# Reading the interface between a minibinder and a bacterial acyltransferase

The target, a bacterial acyltransferase: MPVGFSAGRGASTYLGTMFDVGERGRVSLGNFALVHGARVICDSAVSIGDYALISWNVVLMDSYRVPAGVTERRALLERISGTSNRHLEWGVEARPISIGRNVWIGFDSCILPGVTIGEGSIVGARSVVVEDVDPYTVVAGNPARAIRVLDGNPGGAG

The starting design, a 90-residue minibinder: SMEKVILVYVDKPVDLVASDFPDEKLDELAEKMKEAQEKGNKEKFIELTKKFIKHLKKAVEEKMDDEELKQVMRDGIEELEMLLKELENQ

The two are predicted to dock like this:
């Protein structure tokens, strides 16, 4: 288990789930969360709420890690090739991700740095979420956009 | 177990359908799937899951009128079908 990882009661991770947690990264799974073959890249914080369902091939990344500038990117590649297990800092700012309770993220979706997904929301499969998602909202597409506001029931089942 | 994973994936589409319209048959099938899983009856669970998927497909096409939401549901059904295939190969 990587340092800075915690999981609540009944949380499950299934084959193919990968946690790539940097030295300062923290990942938390809520109670009864299920992560089914996702990749979690975390240099600051990724929190997944209670009863969240993260489907396969989902990427949660709180940092792009790879710099956009050509010079910096070449320097990074040379540094990585010259060292093993030396992954202390990437030089790209991390912005935490927060996944609310009861969220469902469909397969092949990507959640980008700094995104908060409000409770009860649904991310349709193959979406790229670049902005916060309000609670009880269905988003889809690349970039993901709201397509339906759900009838939320914070005091009841469901 | 794979049955428990499938049940988690069942709950999300059922909740979404229920927010738009009630469907007693989907609820009934989901409960029977849970009972079959609890009793360890894998063959019955698979049979019930196939019935659930068939009914869910029909409900999505006949009862939903939002094409974008329908597509979200069709993708969710694809998820269930892939999980069922995995279960059948165990």
């Amino acid at each position: 288990m990587p340092v800075g990882f915690s999981a609540g009661r009944g949380a499950s991770t299934y084959l193919g789930t990968m946690f790539d947690v940097g030295e300062r990264g923290r990942v938390s799974l809520g109670n009864f969360a299920l992560v089914h073959g996702a990749r979690v890249i975390c240099d600051s914080a990724v929190s997944i709420g209670d009863y969240a369902l993260i489907s396969w091939n989902v990427v949660l990344m709180d940092s792009y890690r790879v710099p956009a500038g050509v010079t910096e990117r070449r320097a990074l590649l040379e540094r990585i090739s010259g060292t093993s297990n030396r992954h202390l800092e990437w030089g790209v700012e991390a912005r935490p991700i927060s996944i609310g309770r009861n969220v469902w993220i469909g397969f092949d979706s990507c959640i980008l740095p700094g995104v908060t997904i409000g409770e009860g929301s649904i991310v349709g499969a193959r979406s790229v979420v670049v902005e916060d998602v309000d609670p009880y909202t269905v988003v889809a597409g690349n970039p993901a956009r709201a397509i339906r506001v759900l009838d939320g029931n914070p005091g009841g089942a469901g | 177990s794979m049955e428990k994973v499938i049940l988690v994936y069942v709950d999300k589409p059922v909740d979404l359908v229920a927010s738009d319209f009630p469907d007693e048959k989907l609820d009934e099938l989901a409960e029977k799937m849970k009972e079959a899983q609890e009793k360890g009856n894998k063959e019955k669970f698979i049979e019930l899951t196939k019935k659930f998927i068939k009914h869910l497909k029909k409900a999505v096409e006949e009862k939903m009128d939002d094409e974008e939401l329908k597509q979200v549901m069709r993708d969710g059904i694809e998820e269930l079908e892939m999980l069922l295939k995995e279960l059948e190969n165990q």

The binder lays helices 1 and 4 across a surface of loops and short strands. Helix 1 runs from the target's Y14 and L34, past L53 and W104, to I122. Helix 4 covers the target's I147, V138, F107 and W56. Salt bridges link binder D20 and D66 to target R148, and binder E78 to target R126.

All structures and binding outcomes here are computed, not measured. Each step is compared with the parent sequence, the best design up to that point.

## Step 1: P13M and E78Q

P13M and E78Q together give a better predicted binder. Binder position 13 rests against target W104 before and after, but methionine offers a longer, flexible side chain and restores the backbone NH that proline denies helix 1. Q78 gives up the salt bridge to target R126, only grazing it and F107. Relief of helix strain is a plausible explanation, though neither mutation is tested alone. Both are carried forward.

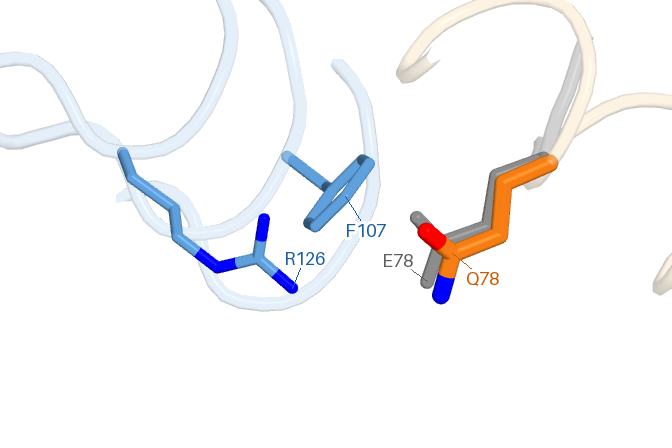
E78Q near target F107 and R126, with the old side chain gray, the new one orange and target residues blue. Here and below, any dashes link polar atoms that lie close in one sampled model; the description keeps to bonds found in a majority of the models.

## Step 2: E86P

With E86P, predicted binding is about the same. Neither residue holds a steady contact with the target. Proline usually disturbs a helix, but this late in helix 4 there may be little to disturb. The parent sequence stays.

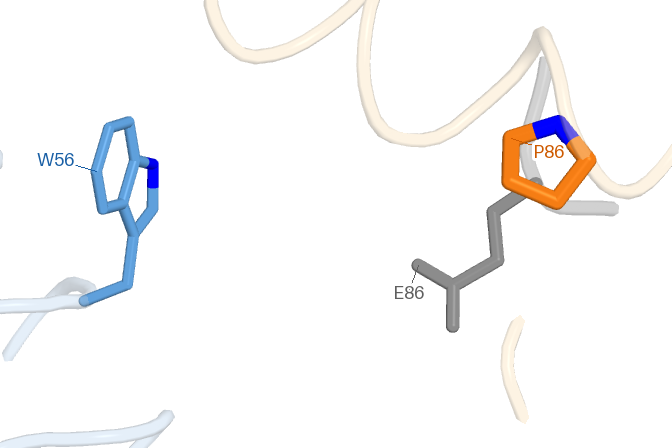
E86P, shown with target W56.

## Step 3: D20L

D20L makes a better predicted binder. The salt bridge from helix 1 to target R148 becomes a packing contact, reasonable chemistry given arginine's aliphatic stem. Nearby, binder L16 gains target L150, and binder L69 and V72 settle against target V138. A more continuous nonpolar patch seems to be worth more than the charge pair. L20 joins the parent sequence.

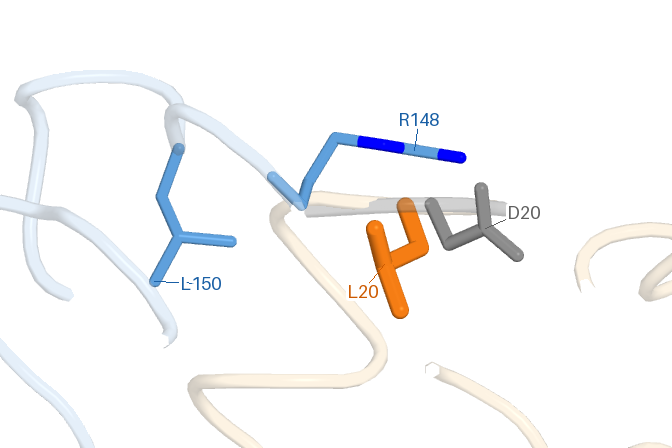
D20L beside target R148 and L150.

## Step 4: E86I

E86I leaves predicted binding essentially unchanged. Isoleucine finds no lasting partner on the target, much like glutamate and proline, so binder position 86 appears to lie outside the working interface. The mutation is not kept.

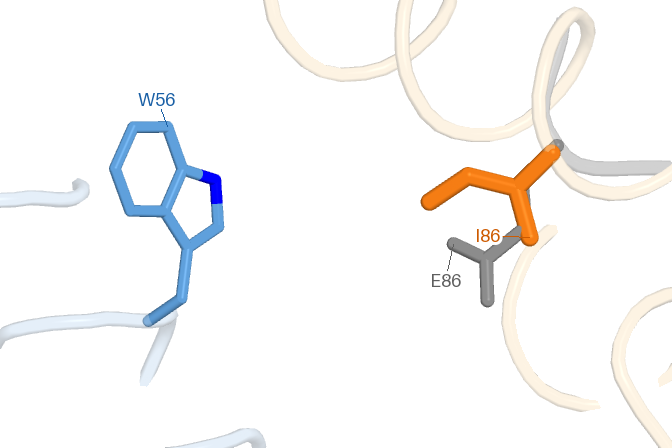
E86I, with target W56 in view.

## Step 5: L16K and E79M

The pair L16K and E79M yields a far poorer predicted binder. In the parent sequence, L16 lies against target I122 and L150, while E79 hydrogen-bonds to target S55 and touches F107. The variant cannot be placed reliably on the target, so its contacts are unknown. Burying lysine's charge in a nonpolar patch is a likely cost, but E79M may contribute. Both are dropped.

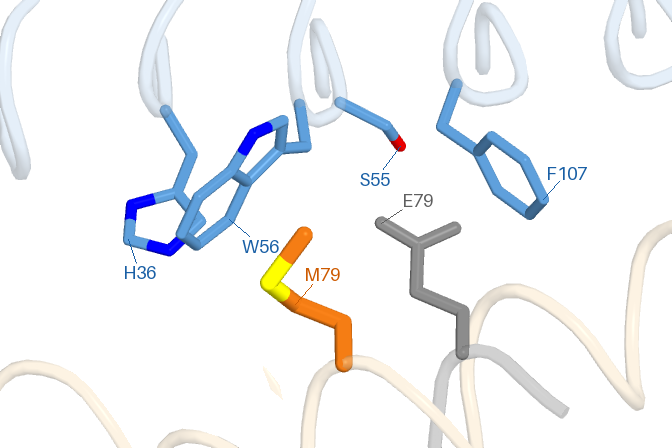
E79M among target H36, S55, W56 and F107.

## Step 6: V5A and G76A

V5A with G76A is neither a better nor a poorer predicted binder. On helix 1, alanine still reaches target Y14 as valine does. On helix 4, the added methyl turns a glancing approach to target W104 into packing. Either both effects are small or they cancel, and the parent sequence stands.

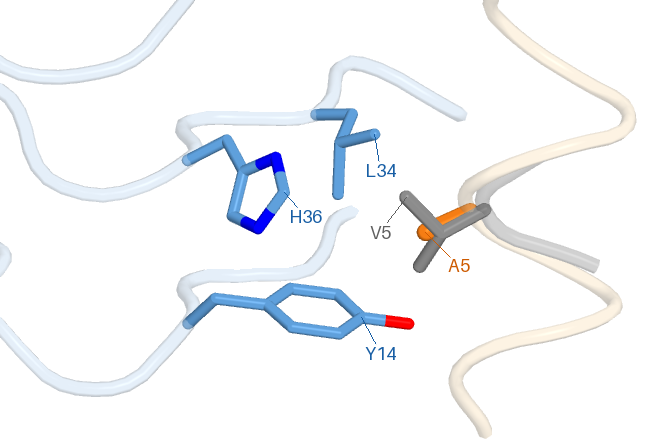
V5A near target Y14, L34 and H36.

## Step 7: L16Q and L69A

Combining L16Q and L69A gives a much poorer predicted binder. Q16 keeps target I122 but loses L150. On helix 4, L69 packs against target V138 and R148, whereas A69 only skims I147 and R148. One mutation adds polarity and the other removes bulk, so both probably undermine the same hydrophobic patch. Neither is retained.

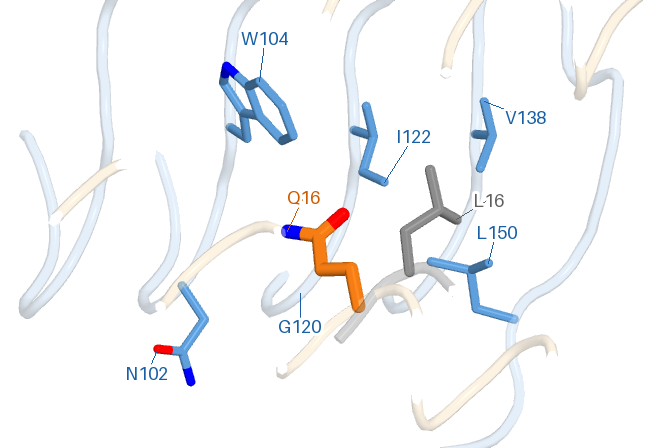
L16Q with target residues including W104, I122, V138 and L150.

## Step 8: L20F and G76V

L20F plus G76V is a poorer predicted binder. F20 adds target L150 to the R148 contact, and V76 presses on target W104. Elsewhere, binder Y9 loses its hydrogen bond to target H36, and binder V72 leaves target G124. The extra bulk may shift the helices on the surface, though either mutation could be responsible. The parent sequence is unchanged.

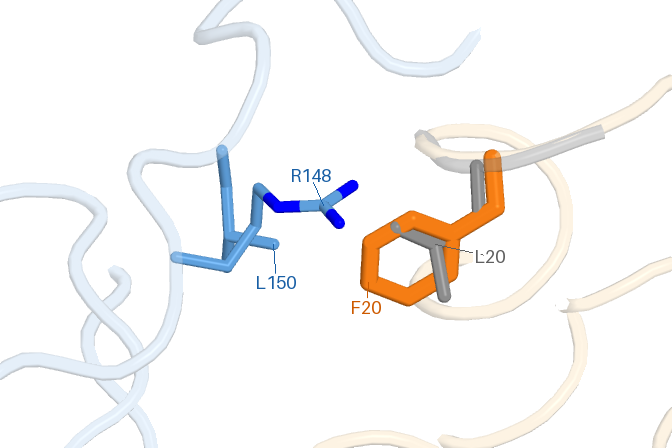
L20F next to target R148 and L150.

## Step 9: S1Y and V72T

A poorer predicted binder results from S1Y and V72T. The terminal serine brushes target Y14, and the tyrosine has no stable contact. On helix 4, V72 sits against target G124 and V138, but T72 only grazes these, A140 and I147. Threonine has roughly valine's shape with a hydroxyl replacing a methyl, so polarity in a nonpolar spot is the likelier cause. Both are discarded.

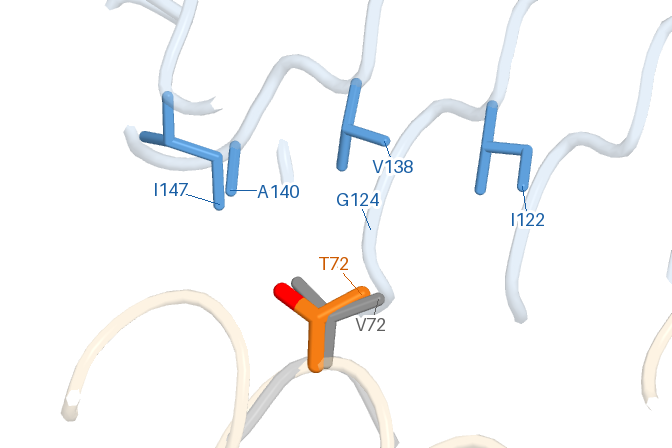
V72T facing target I122, G124, V138, A140 and I147.

## Step 10: S19Y and E79I

S19Y and E79I bring no clear change in predicted binding. Where S19 touches target L150, tyrosine extends along L150 through P154 and hydrogen-bonds to N153. I79 keeps target F107 but cannot hydrogen-bond to S55. A gain may offset a loss, or contacts with the target's probably mobile tail may count for little. The pair is not adopted.

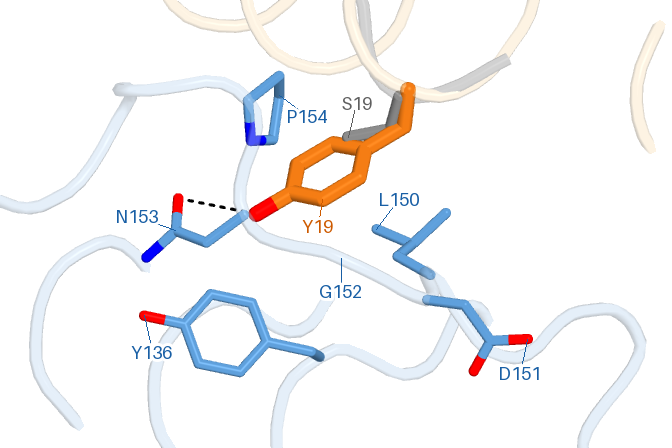
S19Y alongside target Y136 and the stretch from L150 to P154.

## Step 11: D66F and M82I

After D66F and M82I, the design is a comparable predicted binder. Position 66, in a binder loop, trades its salt bridge with target R148 for packing on I147. Isoleucine at 82 meets target W56 as methionine does. The salt bridge thus looks replaceable, but the parent sequence stays.

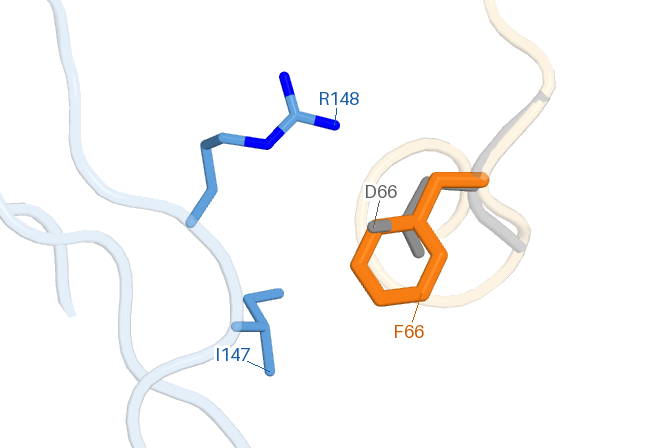
D66F by target I147 and R148.

## Step 12: V5I and L20Y

V5I together with L20Y makes a poorer predicted binder. I5 keeps target Y14 and adds H36. Y20 still lies on target R148, but binder L16 loses target L150. This echoes step 8 and suggests that a ring at 20 fits less well than leucine, although each aromatic comes with a second mutation. Neither change is kept.

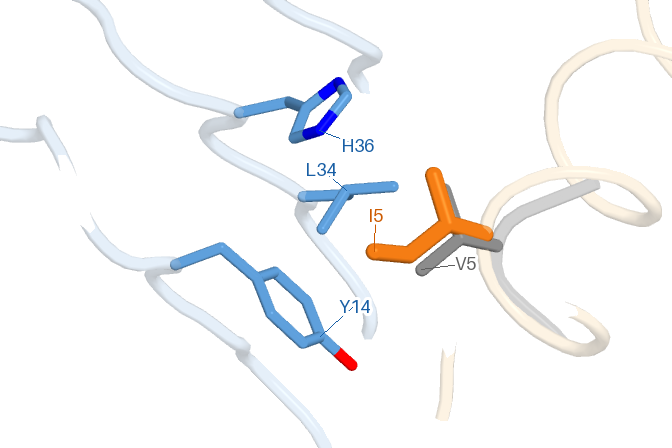
V5I with target Y14, L34 and H36.

## Step 13: Y9K and L83V

Predicted binding holds about level with Y9K and L83V. K9 retains packing on target L53 but loses tyrosine's hydrogen bonds to H36 and S55. The shorter V83 draws back from target H36. New contacts, including a salt bridge from binder E68 to target R145, may compensate, although that bridge also appears in poorer variants. The parent sequence remains.

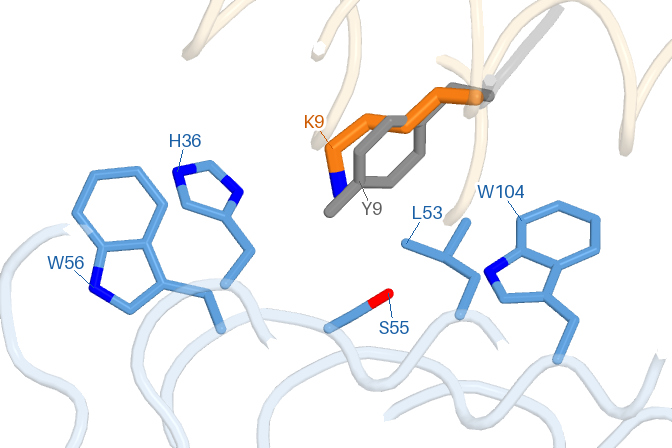
Y9K amid target H36, L53, S55, W56 and W104.

## Step 14: M13F and D66E

M13F with D66E is an equivalent predicted binder. Phenylalanine takes over methionine's packing on target W104, and glutamate preserves the salt bridge to target R148. Each residue does its predecessor's job, which fits the outcome. Neither is carried forward.

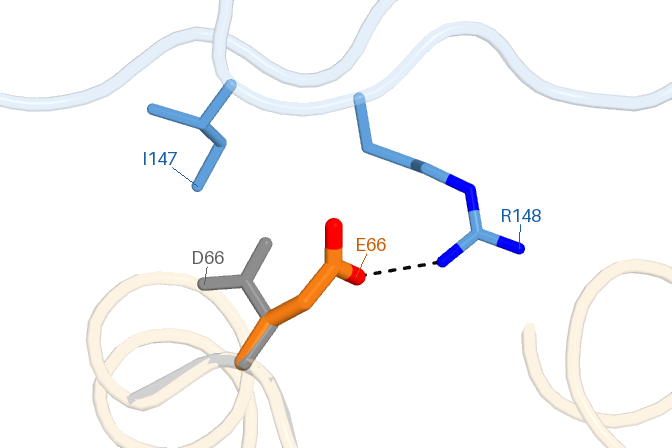
D66E near target I147 and R148.

## Step 15: L69Y

L69Y alone produces a far poorer predicted binder. Tyrosine touches the same target residues as leucine, V138 and R148, so the contacts do not explain the size of the drop. A rigid ring with a hydroxyl may simply not fit between the binder and these strands. L69 stays.

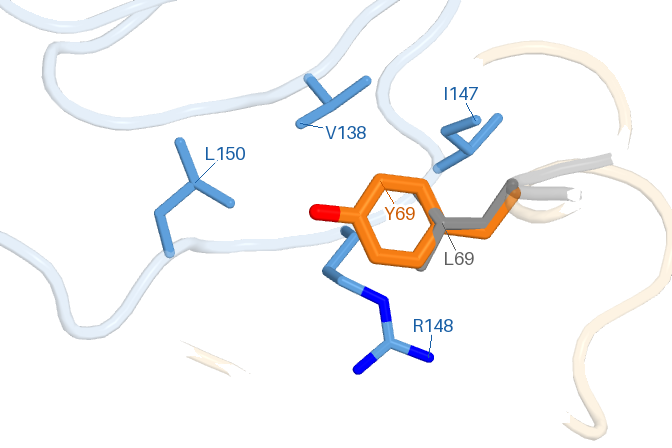
L69Y against target V138, I147, R148 and L150.

## Step 16: Y9F and E79L

Y9F and E79L make the design a much poorer predicted binder. F9 keeps target L53 and L79 keeps target F107, but the hydrogen bonds from these positions to H36 and S55 are gone. Steps 10 and 13 each remove one partner of S55, alongside another mutation, with little effect. Losing both may leave its hydroxyl covered and unsatisfied. The pair is rejected.

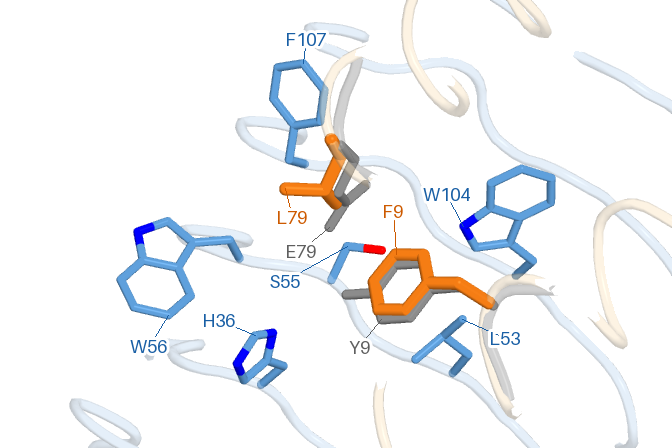
Y9F and E79L around target H36, L53, S55, W56, W104 and F107.

## Step 17: L16F and F52Y

L16F and F52Y give a better predicted binder. F16 holds leucine's contacts with target I122 and L150 and also reaches W104 and V138, spanning the hydrophobic patch. Binder position 52, on helix 3, has no steady target contact with either ring. F16 is therefore the likelier source of the gain, though an indirect effect of Y52 cannot be excluded. Both are kept.

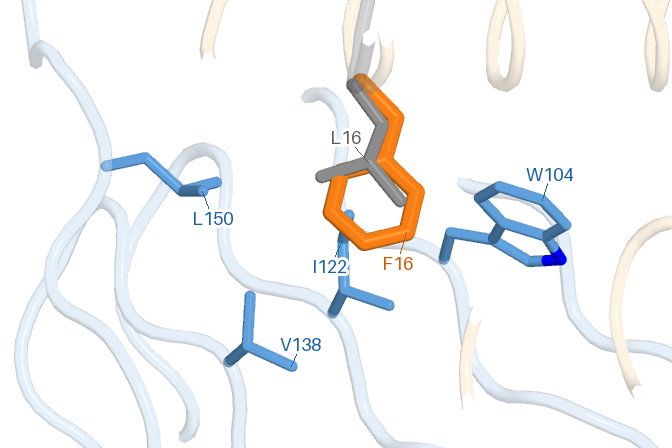
L16F among target W104, I122, V138 and L150.

## The resulting design

The best design carries P13M, L16F, D20L, F52Y and E78Q. It is a far better predicted binder than the starting design, and its interface is modelled with confidence.

Its sequence: SMEKVILVYVDKMVDFVASLFPDEKLDELAEKMKEAQEKGNKEKFIELTKKYIKHLKKAVEEKMDDEELKQVMRDGIQELEMLLKELENQ

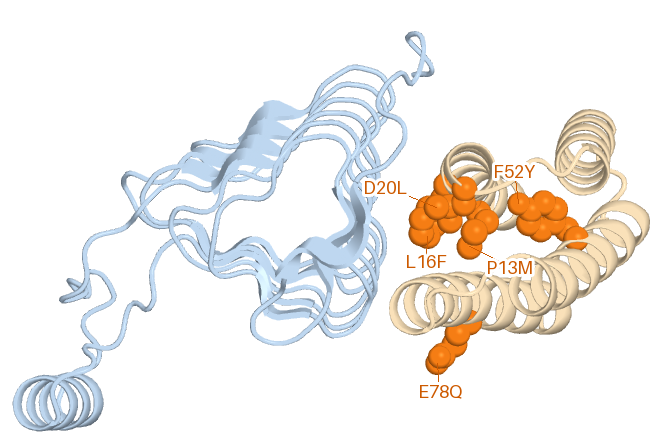
The whole final complex, with the target pale blue, the binder pale orange and side chains that differ from the start as orange spheres.

## What this target wants

The predictions favor nonpolar coverage of target W104, I122, V138 and L150. On the binder, that means phenylalanine at 16, leucine at 69, valine at 72, and methionine or phenylalanine at 13. Leucine is preferred to aspartate at 20, although it has no steady contact in the final model, so its benefit may be indirect.

Around target S55, the predictions favor keeping a hydrogen-bonding partner, and the best design has both Y9 and E79. Binder V5, V8, M82 and L83 add nonpolar cover over target Y14, L34, L53 and W56. The salt bridges from binder 20, 66 and 78 look dispensable, and position 86 is indifferent to the changes tried.

The clearest thing to avoid is tyrosine at 69. Paired mutations also argue, less directly, against polar residues at 16 or 72, alanine at 69, aromatics at 20, valine at 76, and making 9 and 79 nonpolar together.